A tryptophan on a β-strand, beside a helical face rich in isoleucine, valine and alanine, marks the site on this target, a stress-response A/B barrel domain-containing protein from Gammaproteobacteria.

Target sequence: MLGKNNLIAHQVFFTFKDGINWDSEKAILAEKVTLNHINEISEIKGWFCGRSTVDRKQSVDFSLIGYFESYEDLNIYINHADHVKGAVLWKEISTWTVSDIIIDKNKLINFAQLIGK

Starting nanobody: QVQLQESGGGLVQPGGSLRLSCAASGYTSGDYLMNWVRQAPGEGREWVSGIQSSSGTTYYADSVKGRFTIARDNVKNTLYLLMDSLKSDDTAVYYCARPESPDDYSAFGFYWGQGTQVTVSS

Folding the sequences together gives this model.
């Protein structure tokens, strides 16, 4: 059971398959659909995604972080039609790894104060 | 463990109809989306349609809207795809699929069936 002051940070790191890059129509569509998930899926409480700005051996091509209040809400997101549509696109052009971590909301207040000035 | 088995594919003339079935077993509780996804020869997989298990809300790709109908029989735990006005472009292997849940600890992926072939010959 997730505690009252905790969030799940759902993190996904995508690496393109051979022959895929940001000139690929399918990659641009996958990006567009993924950027729009925040507008369609109310269970997402925070959403950051974008193309990698680094080009190193260990870098990925695209990443996202979604914040959820419970594993129940994460499951609703996973099974949401808008997410599934995007996930099918990503499956054809990439592989990915997932890291879900538990975030203490009280620690987020400190970071927000630091960056919000 | 979720297992999915498609059936009902076959050879049909343009303008014809078919009904696909997907039997699900190893079902876990919860609200989930059941989906049809197709793969034409030499192409990637294309999402076709989905239905929410609890609400029954249905969703369709633009390419099939008005021609295909997704339905679910909760008693039999069976997903259907009724395909009308079939075109040669609908020739594909059709898979039923659902997202893996967080409780399964799997990577962000899908449970897939083995597929059923639909061929629309001109």
């Amino acid at each position: 059971m997730l505690g009252k002051n905790n969030l799940i940070a759902h993190q996904v790191f995508f690496t393109f398959k051979d022959g895929i890059n940001w000139d690929s129509e399918k990659a641009i569509l996958a990006e567009k659909v993924t950027l729009n998930h925040i507008n369609e899926i109310s269970e997402i409480k925070g959403w950051f995604c974008g193309r990698s700005t680094v080009d190193r051996k260990q870098s990925v091509d695209f990443s996202l972080i979604g914040y959820f209040e419970s594993y129940e809400d994460l499951n609703i997101y996973i099974n949401h039609a808008d997410h599934v549509k995007g996930a099918v696109l990503w499956k054809e052009i990439s592989t990915w790894t997932v890291s879900d971590i538990i975030i203490d909301k009280n620690k987020l207040i400190n970071f927000a104060q630091l960056i919000g000035k | 463990q979720v297992q999915l088995q498609e059936s009902g594919g076959g050879l049909v003339q343009p303008g014809g109809s078919l009904r696909l079935s997907c039997a699900a077993s190893g079902y876990t509780s919860g609200d989930y989306l059941m989906n049809w996804v197709r793969q034409a020869p030499g192409e990637g997989r294309e999402w076709v349609s989905g239905i929410q298990s609890s609400s029954g809300t249905t969703y369709y790709a633009d390419s099939v809207k008005g021609r295909f109908t997704i339905a679910r029989d909760n008693v039999k735990n069976t997903l259907y795809l009724l395909m009308d006005s079939l075109k040669s472009d609908d020739t594909a292997v059709y898979y039923c699929a659902r997202p893996e849940s967080p409780d399964d600890y799997s990577a962000f992926g899908f449970y897939w069936g083995q597929g059923t072939q639909v061929t629309v010959s001109s």

Every structure and every effect on binding described here was calculated, and none was measured. Numbering runs sequentially along each chain, not by an antibody scheme, and all edits were to the nanobody.

At the start, the nanobody's CDR1 backbone hydrogen-bonded to target Asn75 and Asn79. CDR3 lay over target Ile78, Val84 and Trp96, while the framework met target Lys85, Val88 and Glu92.

## Positions 57 and 103

Changing threonine 57 to serine and aspartate 103 to glycine gave a mutant that outperformed the start in silico. Neither position, in CDR2 and CDR3 respectively, touched the target steadily before or after, so contacts do not explain the gain. This became the current lead.

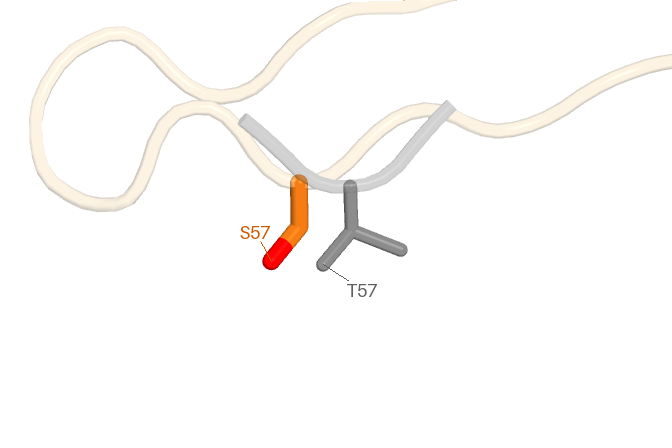
Threonine 57 to serine, old side chain gray and new orange, with no target residue (blue elsewhere) near enough to draw. Here and below, any dashes link polar atoms that lie close in one sampled model; the text counts only contacts that most of the models share.

## Positions 102 and 110

With proline 102 to isoleucine and phenylalanine 110 to valine, the mutant greatly underperformed the current lead. In CDR3, the proline had rested on target Leu74 and Ile78, and the phenylalanine on target Val84, Ala87 and Val88. No reliable complex emerged, perhaps because both hydrophobic contacts were disturbed.

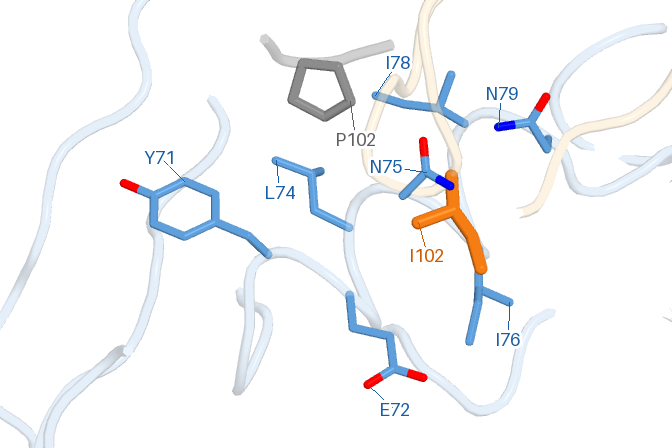
Proline 102 to isoleucine, overlaid on the earlier pose, near target Leu74, Asn75 and Ile78.

## Positions 32 and 110

Tyrosine 32 to threonine with phenylalanine 110 to isoleucine also underperformed badly. CDR1's Tyr32 had only grazed target Asn79, so the loss of the well-packed ring at 110 is the likelier cause, though the mutant could not be placed with confidence.

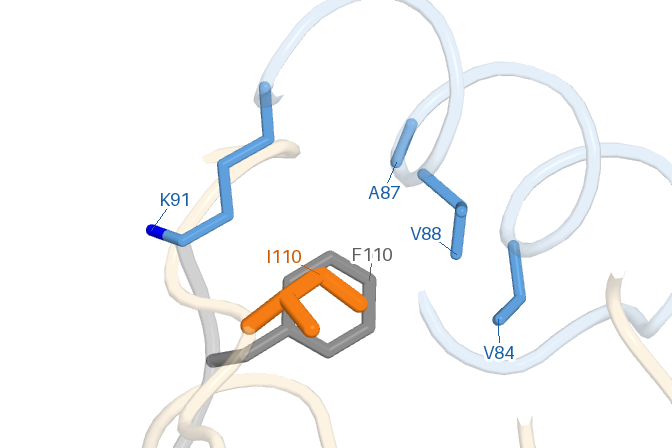
Phenylalanine 110 to isoleucine beside target Val84, Ala87 and Val88.

## Positions 100, 103 and 110

Glutamate 100 to arginine, glycine 103 to aspartate and phenylalanine 110 to leucine together underperformed. Position 100 still brushed target Ile78, and 103 remained out of contact. Leu110 only skimmed the patch the larger ring had covered, and new packing by binder Phe108 on target Val12 and Phe14 evidently did not compensate.

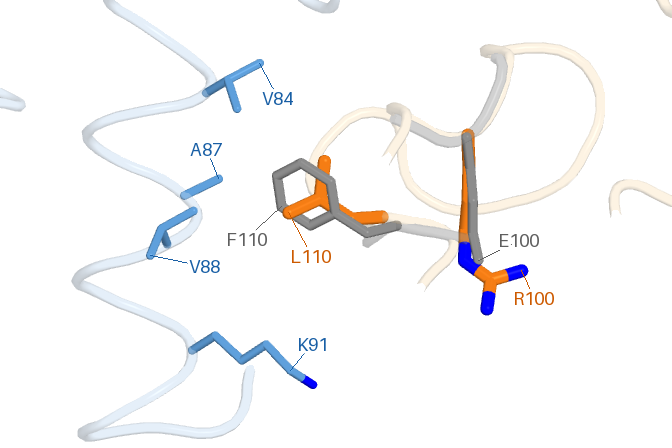
Phenylalanine 110 to leucine and glutamate 100 to arginine, with target Val84, Ala87 and Val88.

## Positions 100 and 110

A mutant carrying glutamate 100 to aspartate and phenylalanine 110 to arginine underperformed by a wide margin. It found no dependable pose. Binder Glu100 had hardly touched the target, whereas arginine at 110 would bring charge to a nonpolar patch, probably a poor match.

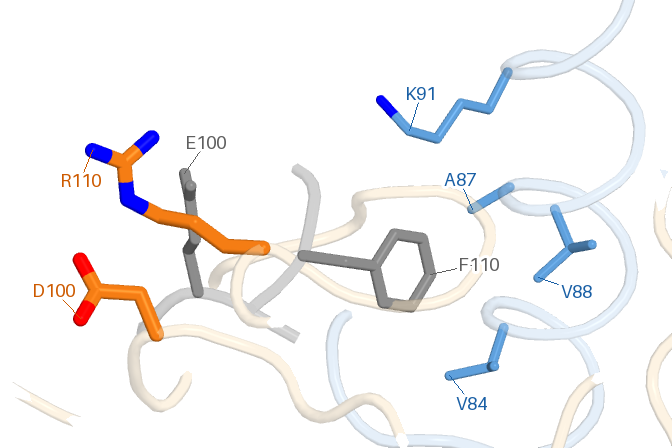
Phenylalanine 110 to arginine and glutamate 100 to aspartate, overlaid on the earlier pose, with target Val84 and Val88.

## Positions 101 and 110

Serine 101 to isoleucine plus phenylalanine 110 to leucine underperformed heavily. The serine had lightly touched target Asn75, and the new complex was uncertain. Leucine at 110 had fared less badly earlier, suggesting that the accompanying edits mattered too.

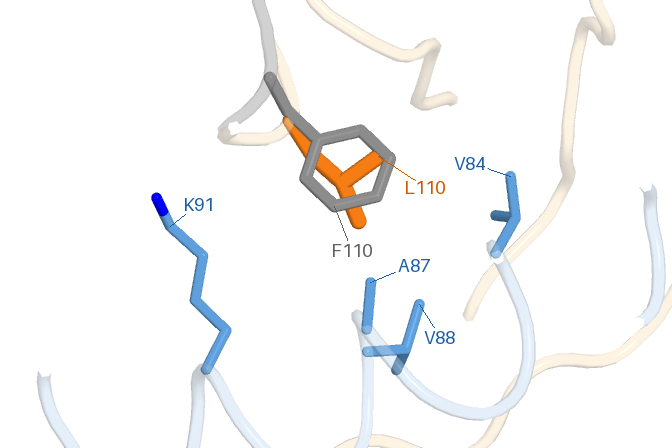
Phenylalanine 110 to leucine near target Val84, Ala87 and Val88.

## Positions 109 and 110

Pairing glycine 109 to glutamate with phenylalanine 110 to leucine underperformed in silico. Where the CDR3 glycine had grazed target Trp96, glutamate formed a salt bridge with target Lys91, and binder Phe108 added packing on target His83 and Ala87. Leu110, however, lost steady contact, which may have outweighed those additions.

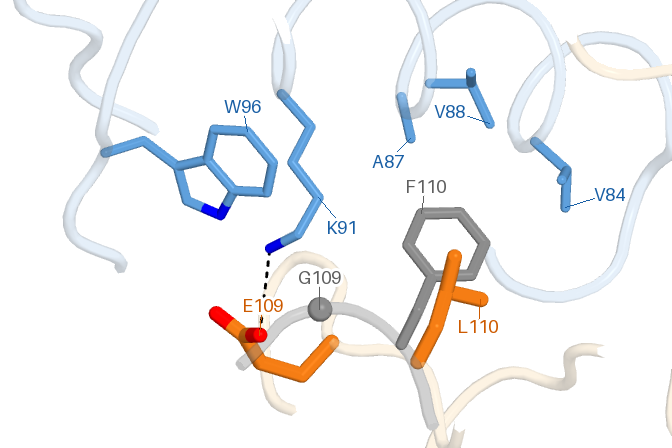
Phenylalanine 110 to leucine and glycine 109 to glutamate, with target Val88, Lys91 and Trp96.

## Positions 52, 102 and 107

The mutant with glutamine 52 to tyrosine, proline 102 to threonine and alanine 107 to serine underperformed. CDR2's Tyr52 gained hydrogen bonds to the backbone of target Asn79 and Ala81, Thr102 lost the proline's packing, and 107 stayed clear. The pose shifted and CDR1 lost its backbone hydrogen bonds, apparently a poor exchange.

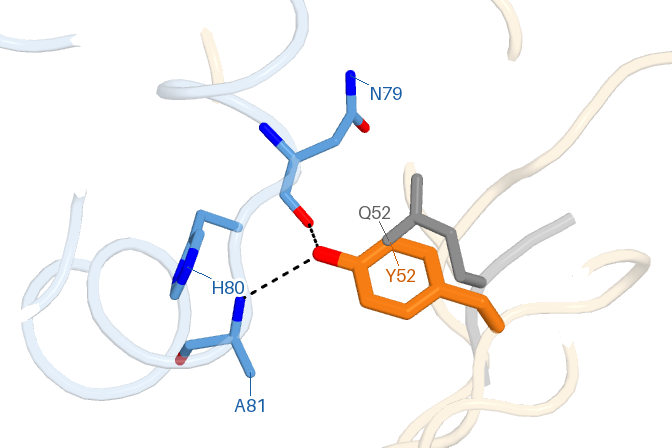
Glutamine 52 to tyrosine beside target Asn79, His80 and Ala81.

## Positions 99 and 102

Changing proline 99 to glycine and proline 102 to glutamine caused severe underperformance. Both prolines had leaned on target Ile78. Removing them probably cost nonpolar surface and loop stiffness, although no trustworthy pose was available to confirm this.

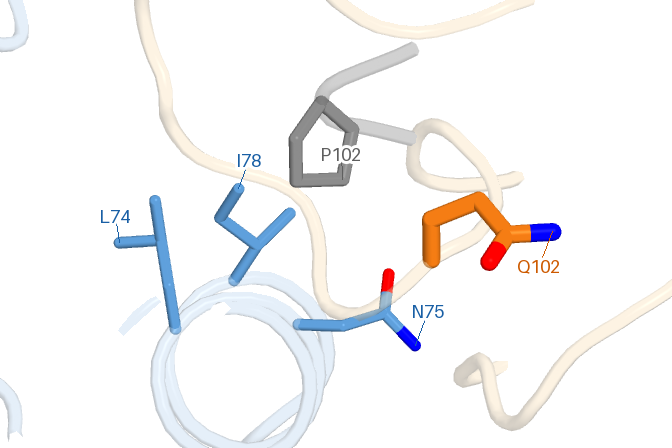
Proline 102 to glutamine, overlaid on the earlier pose, near target Leu74, Asn75 and Ile78.

## Positions 32, 33 and 99

Tyrosine 32 to arginine, leucine 33 to phenylalanine and proline 99 to glutamate greatly underperformed as a set. CDR1's Leu33 had nestled against target Asn79, Ala81 and Val84. Extra bulk there, or charge beside target Ile78, might explain why no clear pose formed.

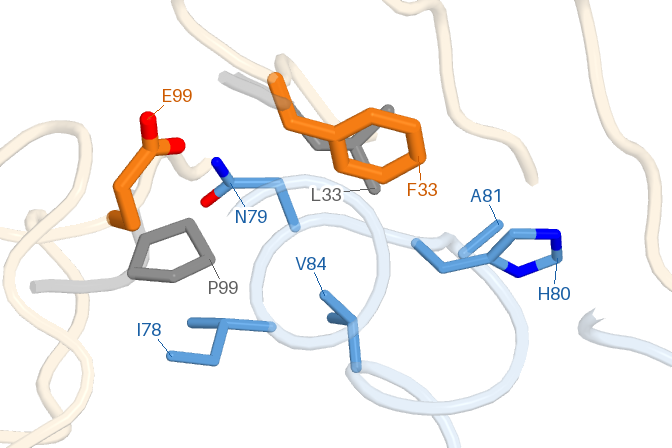
Leucine 33 to phenylalanine and proline 99 to glutamate, with target Ile78, Asn79 and Val84.

## Positions 100, 101 and 109

With glutamate 100 to arginine, serine 101 to threonine and glycine 109 to threonine, the nanobody underperformed. The first two positions lost their faint contacts, and Thr109 merely brushed target Trp96, as glycine had. Binder Pro102 came off target Ile78, suggesting a disturbed loop.

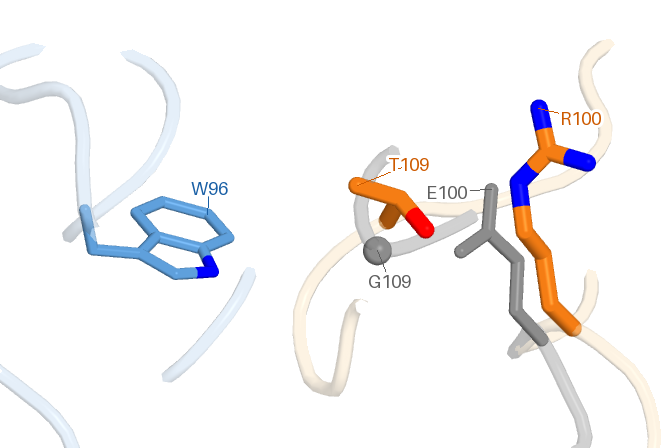
Glycine 109 to threonine and glutamate 100 to arginine, with target Trp96.

## Positions 33 and 100

Leucine 33 to asparagine alongside glutamate 100 to asparagine underperformed sharply. Asparagine is near leucine in size but polar, and presumably less suited to target Ala81 and Val84. The mutant's own contacts could not be established.

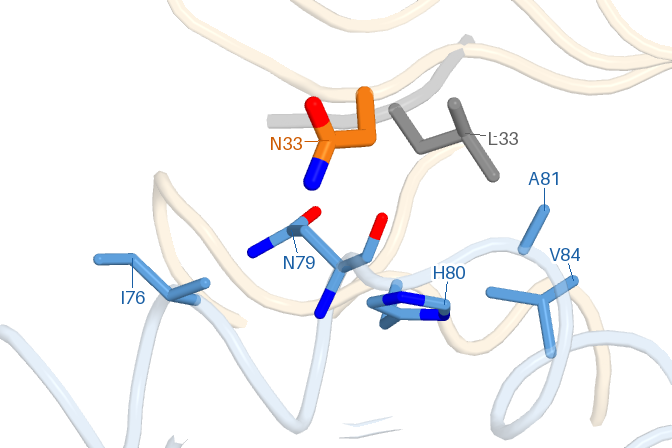
Leucine 33 to asparagine, overlaid on the earlier pose, near target Asn79, Ala81 and Val84.

## Positions 33 and 102

Combined with proline 102 to valine, leucine 33 to asparagine again underperformed by far. No convincing complex resulted. Both original side chains had packed against the target, so the loss cannot be assigned to either.

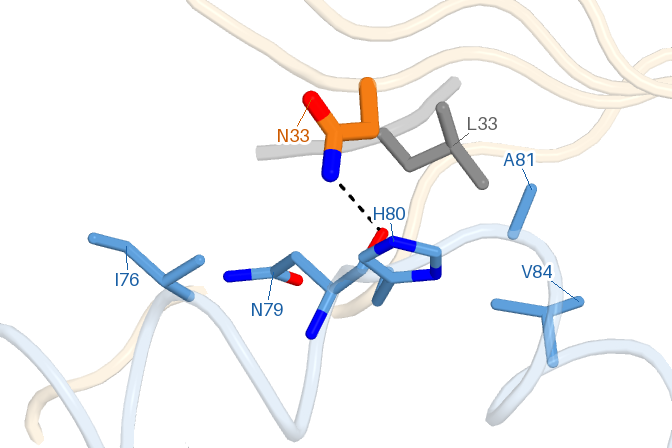
Leucine 33 to asparagine beside target Asn79, His80 and Ala81.

## Positions 33 and 35

The CDR1 edits leucine 33 to valine and asparagine 35 to phenylalanine underperformed greatly. Valine may fall short of leucine's contacts, while a ring could crowd the spot where Asn35 had just reached target Val84. Without a reliable pose, both remain conjecture.

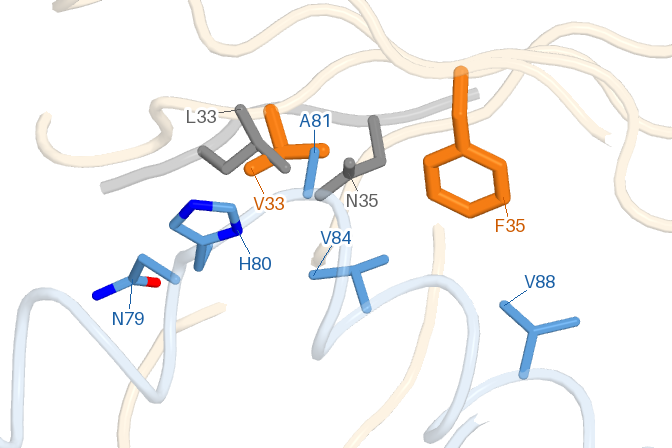
Leucine 33 to valine and asparagine 35 to phenylalanine, with target Ala81, Val84 and Val88.

## Positions 52 and 109

Glutamine 52 to asparagine with glycine 109 to aspartate outperformed the current lead in silico. Position 52 gave up a faint contact with target Asn79, while Asp109 formed a salt bridge with target Lys91. That charge pair, this time with binder Phe110 intact, is the likely explanation. Both edits were carried forward.

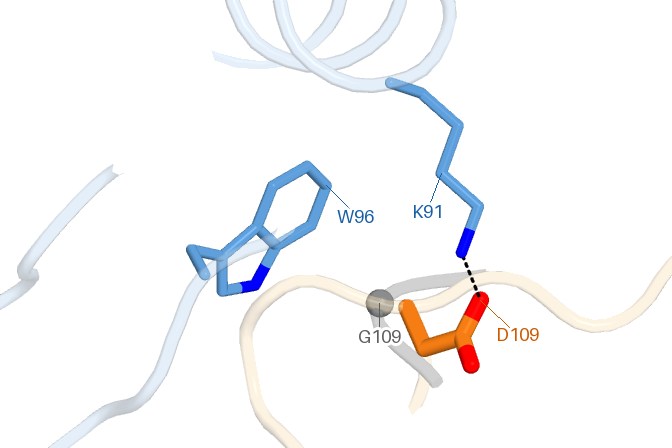
Glycine 109 to aspartate near target Lys91 and Trp96.

## Positions 54, 99 and 107

The mutant bearing serine 54 to arginine, proline 99 to phenylalanine and alanine 107 to serine outperformed the current lead and replaced it. Proline had covered target Ile78 and Asn79; phenylalanine reached target Ile78, His83, Ala87 and Trp96, plausibly filling the space between helix and strand. Binder Phe108 gained packing on target His10, Ile78 and Val98. Position 54 stayed out of contact, while 107 left target Ile78 and Pro102 left target Asn75, contacts present in the preceding lead.

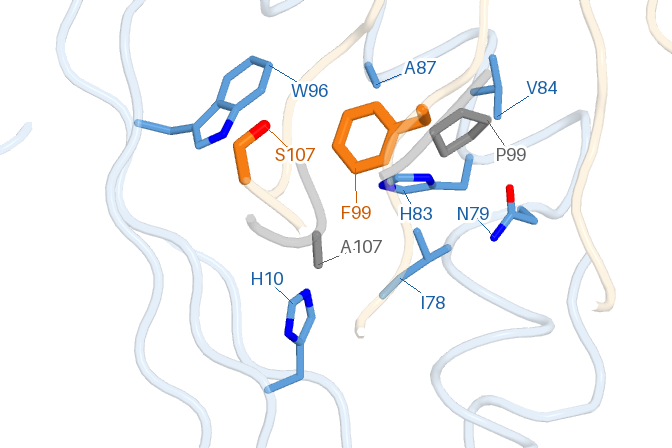
Proline 99 to phenylalanine and alanine 107 to serine, with target Ile78, His83, Ala87 and Trp96.

## Positions 31 and 33

Aspartate 31 to serine and leucine 33 to threonine together underperformed severely. Their backbone hydrogen bonds to target Asn75 and Asn79 disappeared, and Thr33 settled on target His80 and Ala81. Binder Tyr59 gained contact with target His80, but Phe99 traded target Ala87 and Trp96 for Val84, suggesting that CDR1 helps seat CDR3.

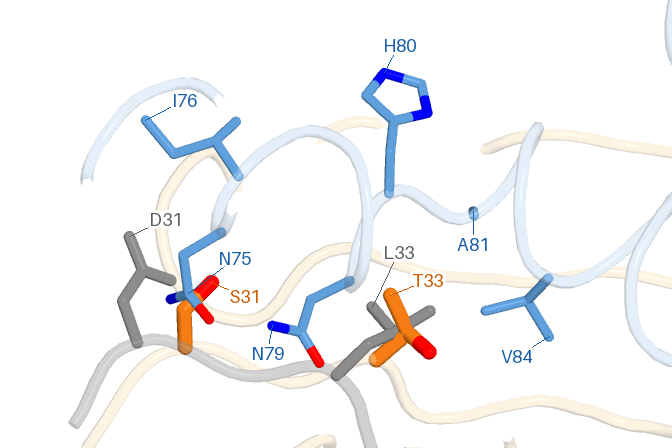
Leucine 33 to threonine and aspartate 31 to serine, with target Asn75, Asn79 and His80.

## Positions 99 and 101

Changing phenylalanine 99 to tyrosine and serine 101 to tyrosine underperformed. Tyr101 found new packing on target Leu74, Asn75 and Ile78, but position 99 no longer packed against target Trp96, nor binder Phe110 against target Lys91. The lost contacts may have been the more valuable.

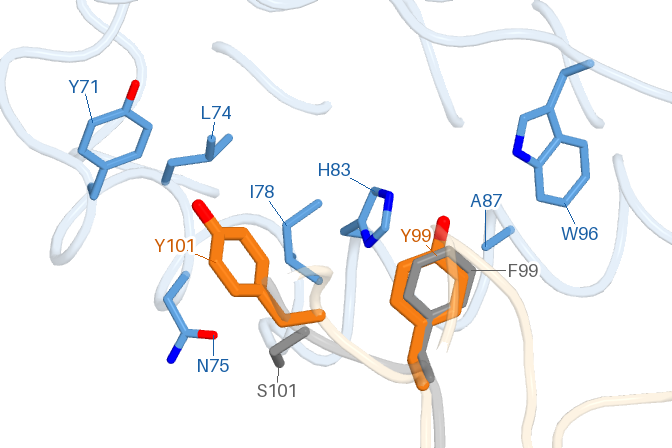
Phenylalanine 99 to tyrosine and serine 101 to tyrosine, with target Leu74, Ile78 and Trp96.

## Positions 59 and 100

Tyrosine 59 to isoleucine with glutamate 100 to isoleucine underperformed by a large margin. CDR2's Tyr59 had lain on target Ala81, while Glu100 scarcely met target Ile78. Losing the ring may have mattered, but the pose was too uncertain to tell.

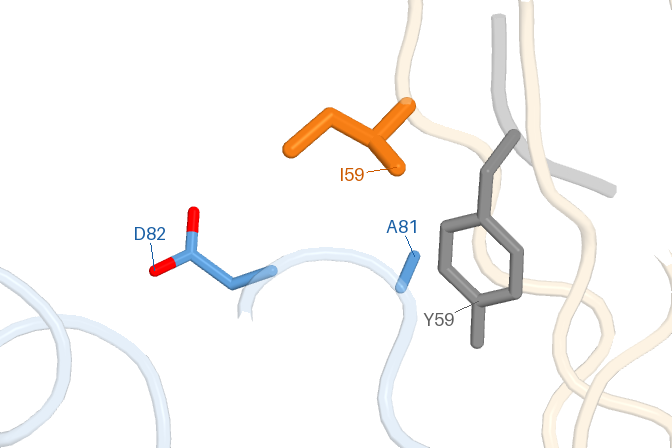
Tyrosine 59 to isoleucine beside target Ala81 and Asp82.

## The resulting design

The best design carried Asn52, Arg54, Ser57, Phe99, Gly103, Ser107 and Asp109. It far outperformed the start in silico, with a moderately confident predicted interface.

Final nanobody: QVQLQESGGGLVQPGGSLRLSCAASGYTSGDYLMNWVRQAPGEGREWVSGINSRSGSTYYADSVKGRFTIARDNVKNTLYLLMDSLKSDDTAVYYCARFESPGDYSSFDFYWGQGTQVTVSS

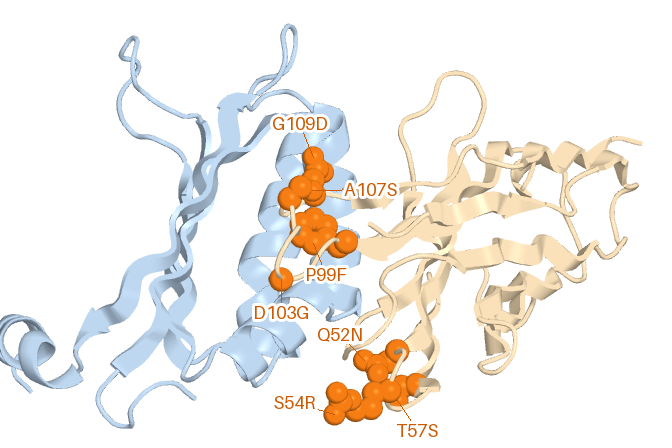
The final complex, target pale blue and nanobody pale orange, with side chains that differ from the start as orange spheres.

The predictions favor a CDR3 with three phenylalanines: 99 and 108 against target Ile78 and Trp96, and 110 across target Val84, Ala87 and Val88. Beside them they favor aspartate at 109, paired with target Lys91. In CDR1 they favor leucine at 33 and intact backbone hydrogen bonds to target Asn75 and Asn79. Binder Tyr59, Val37, Trp47 and Arg45 complete the interface, the last pairing with target Glu92.

These preferences are inferred, since edits always came in groups and binder Phe108 and the framework were never varied. The predictions argue most consistently against replacing binder Leu33 or Phe110, even with other hydrophobic residues, and against gaining new contacts at the expense of the CDR1 hydrogen bonds or the aromatic packing.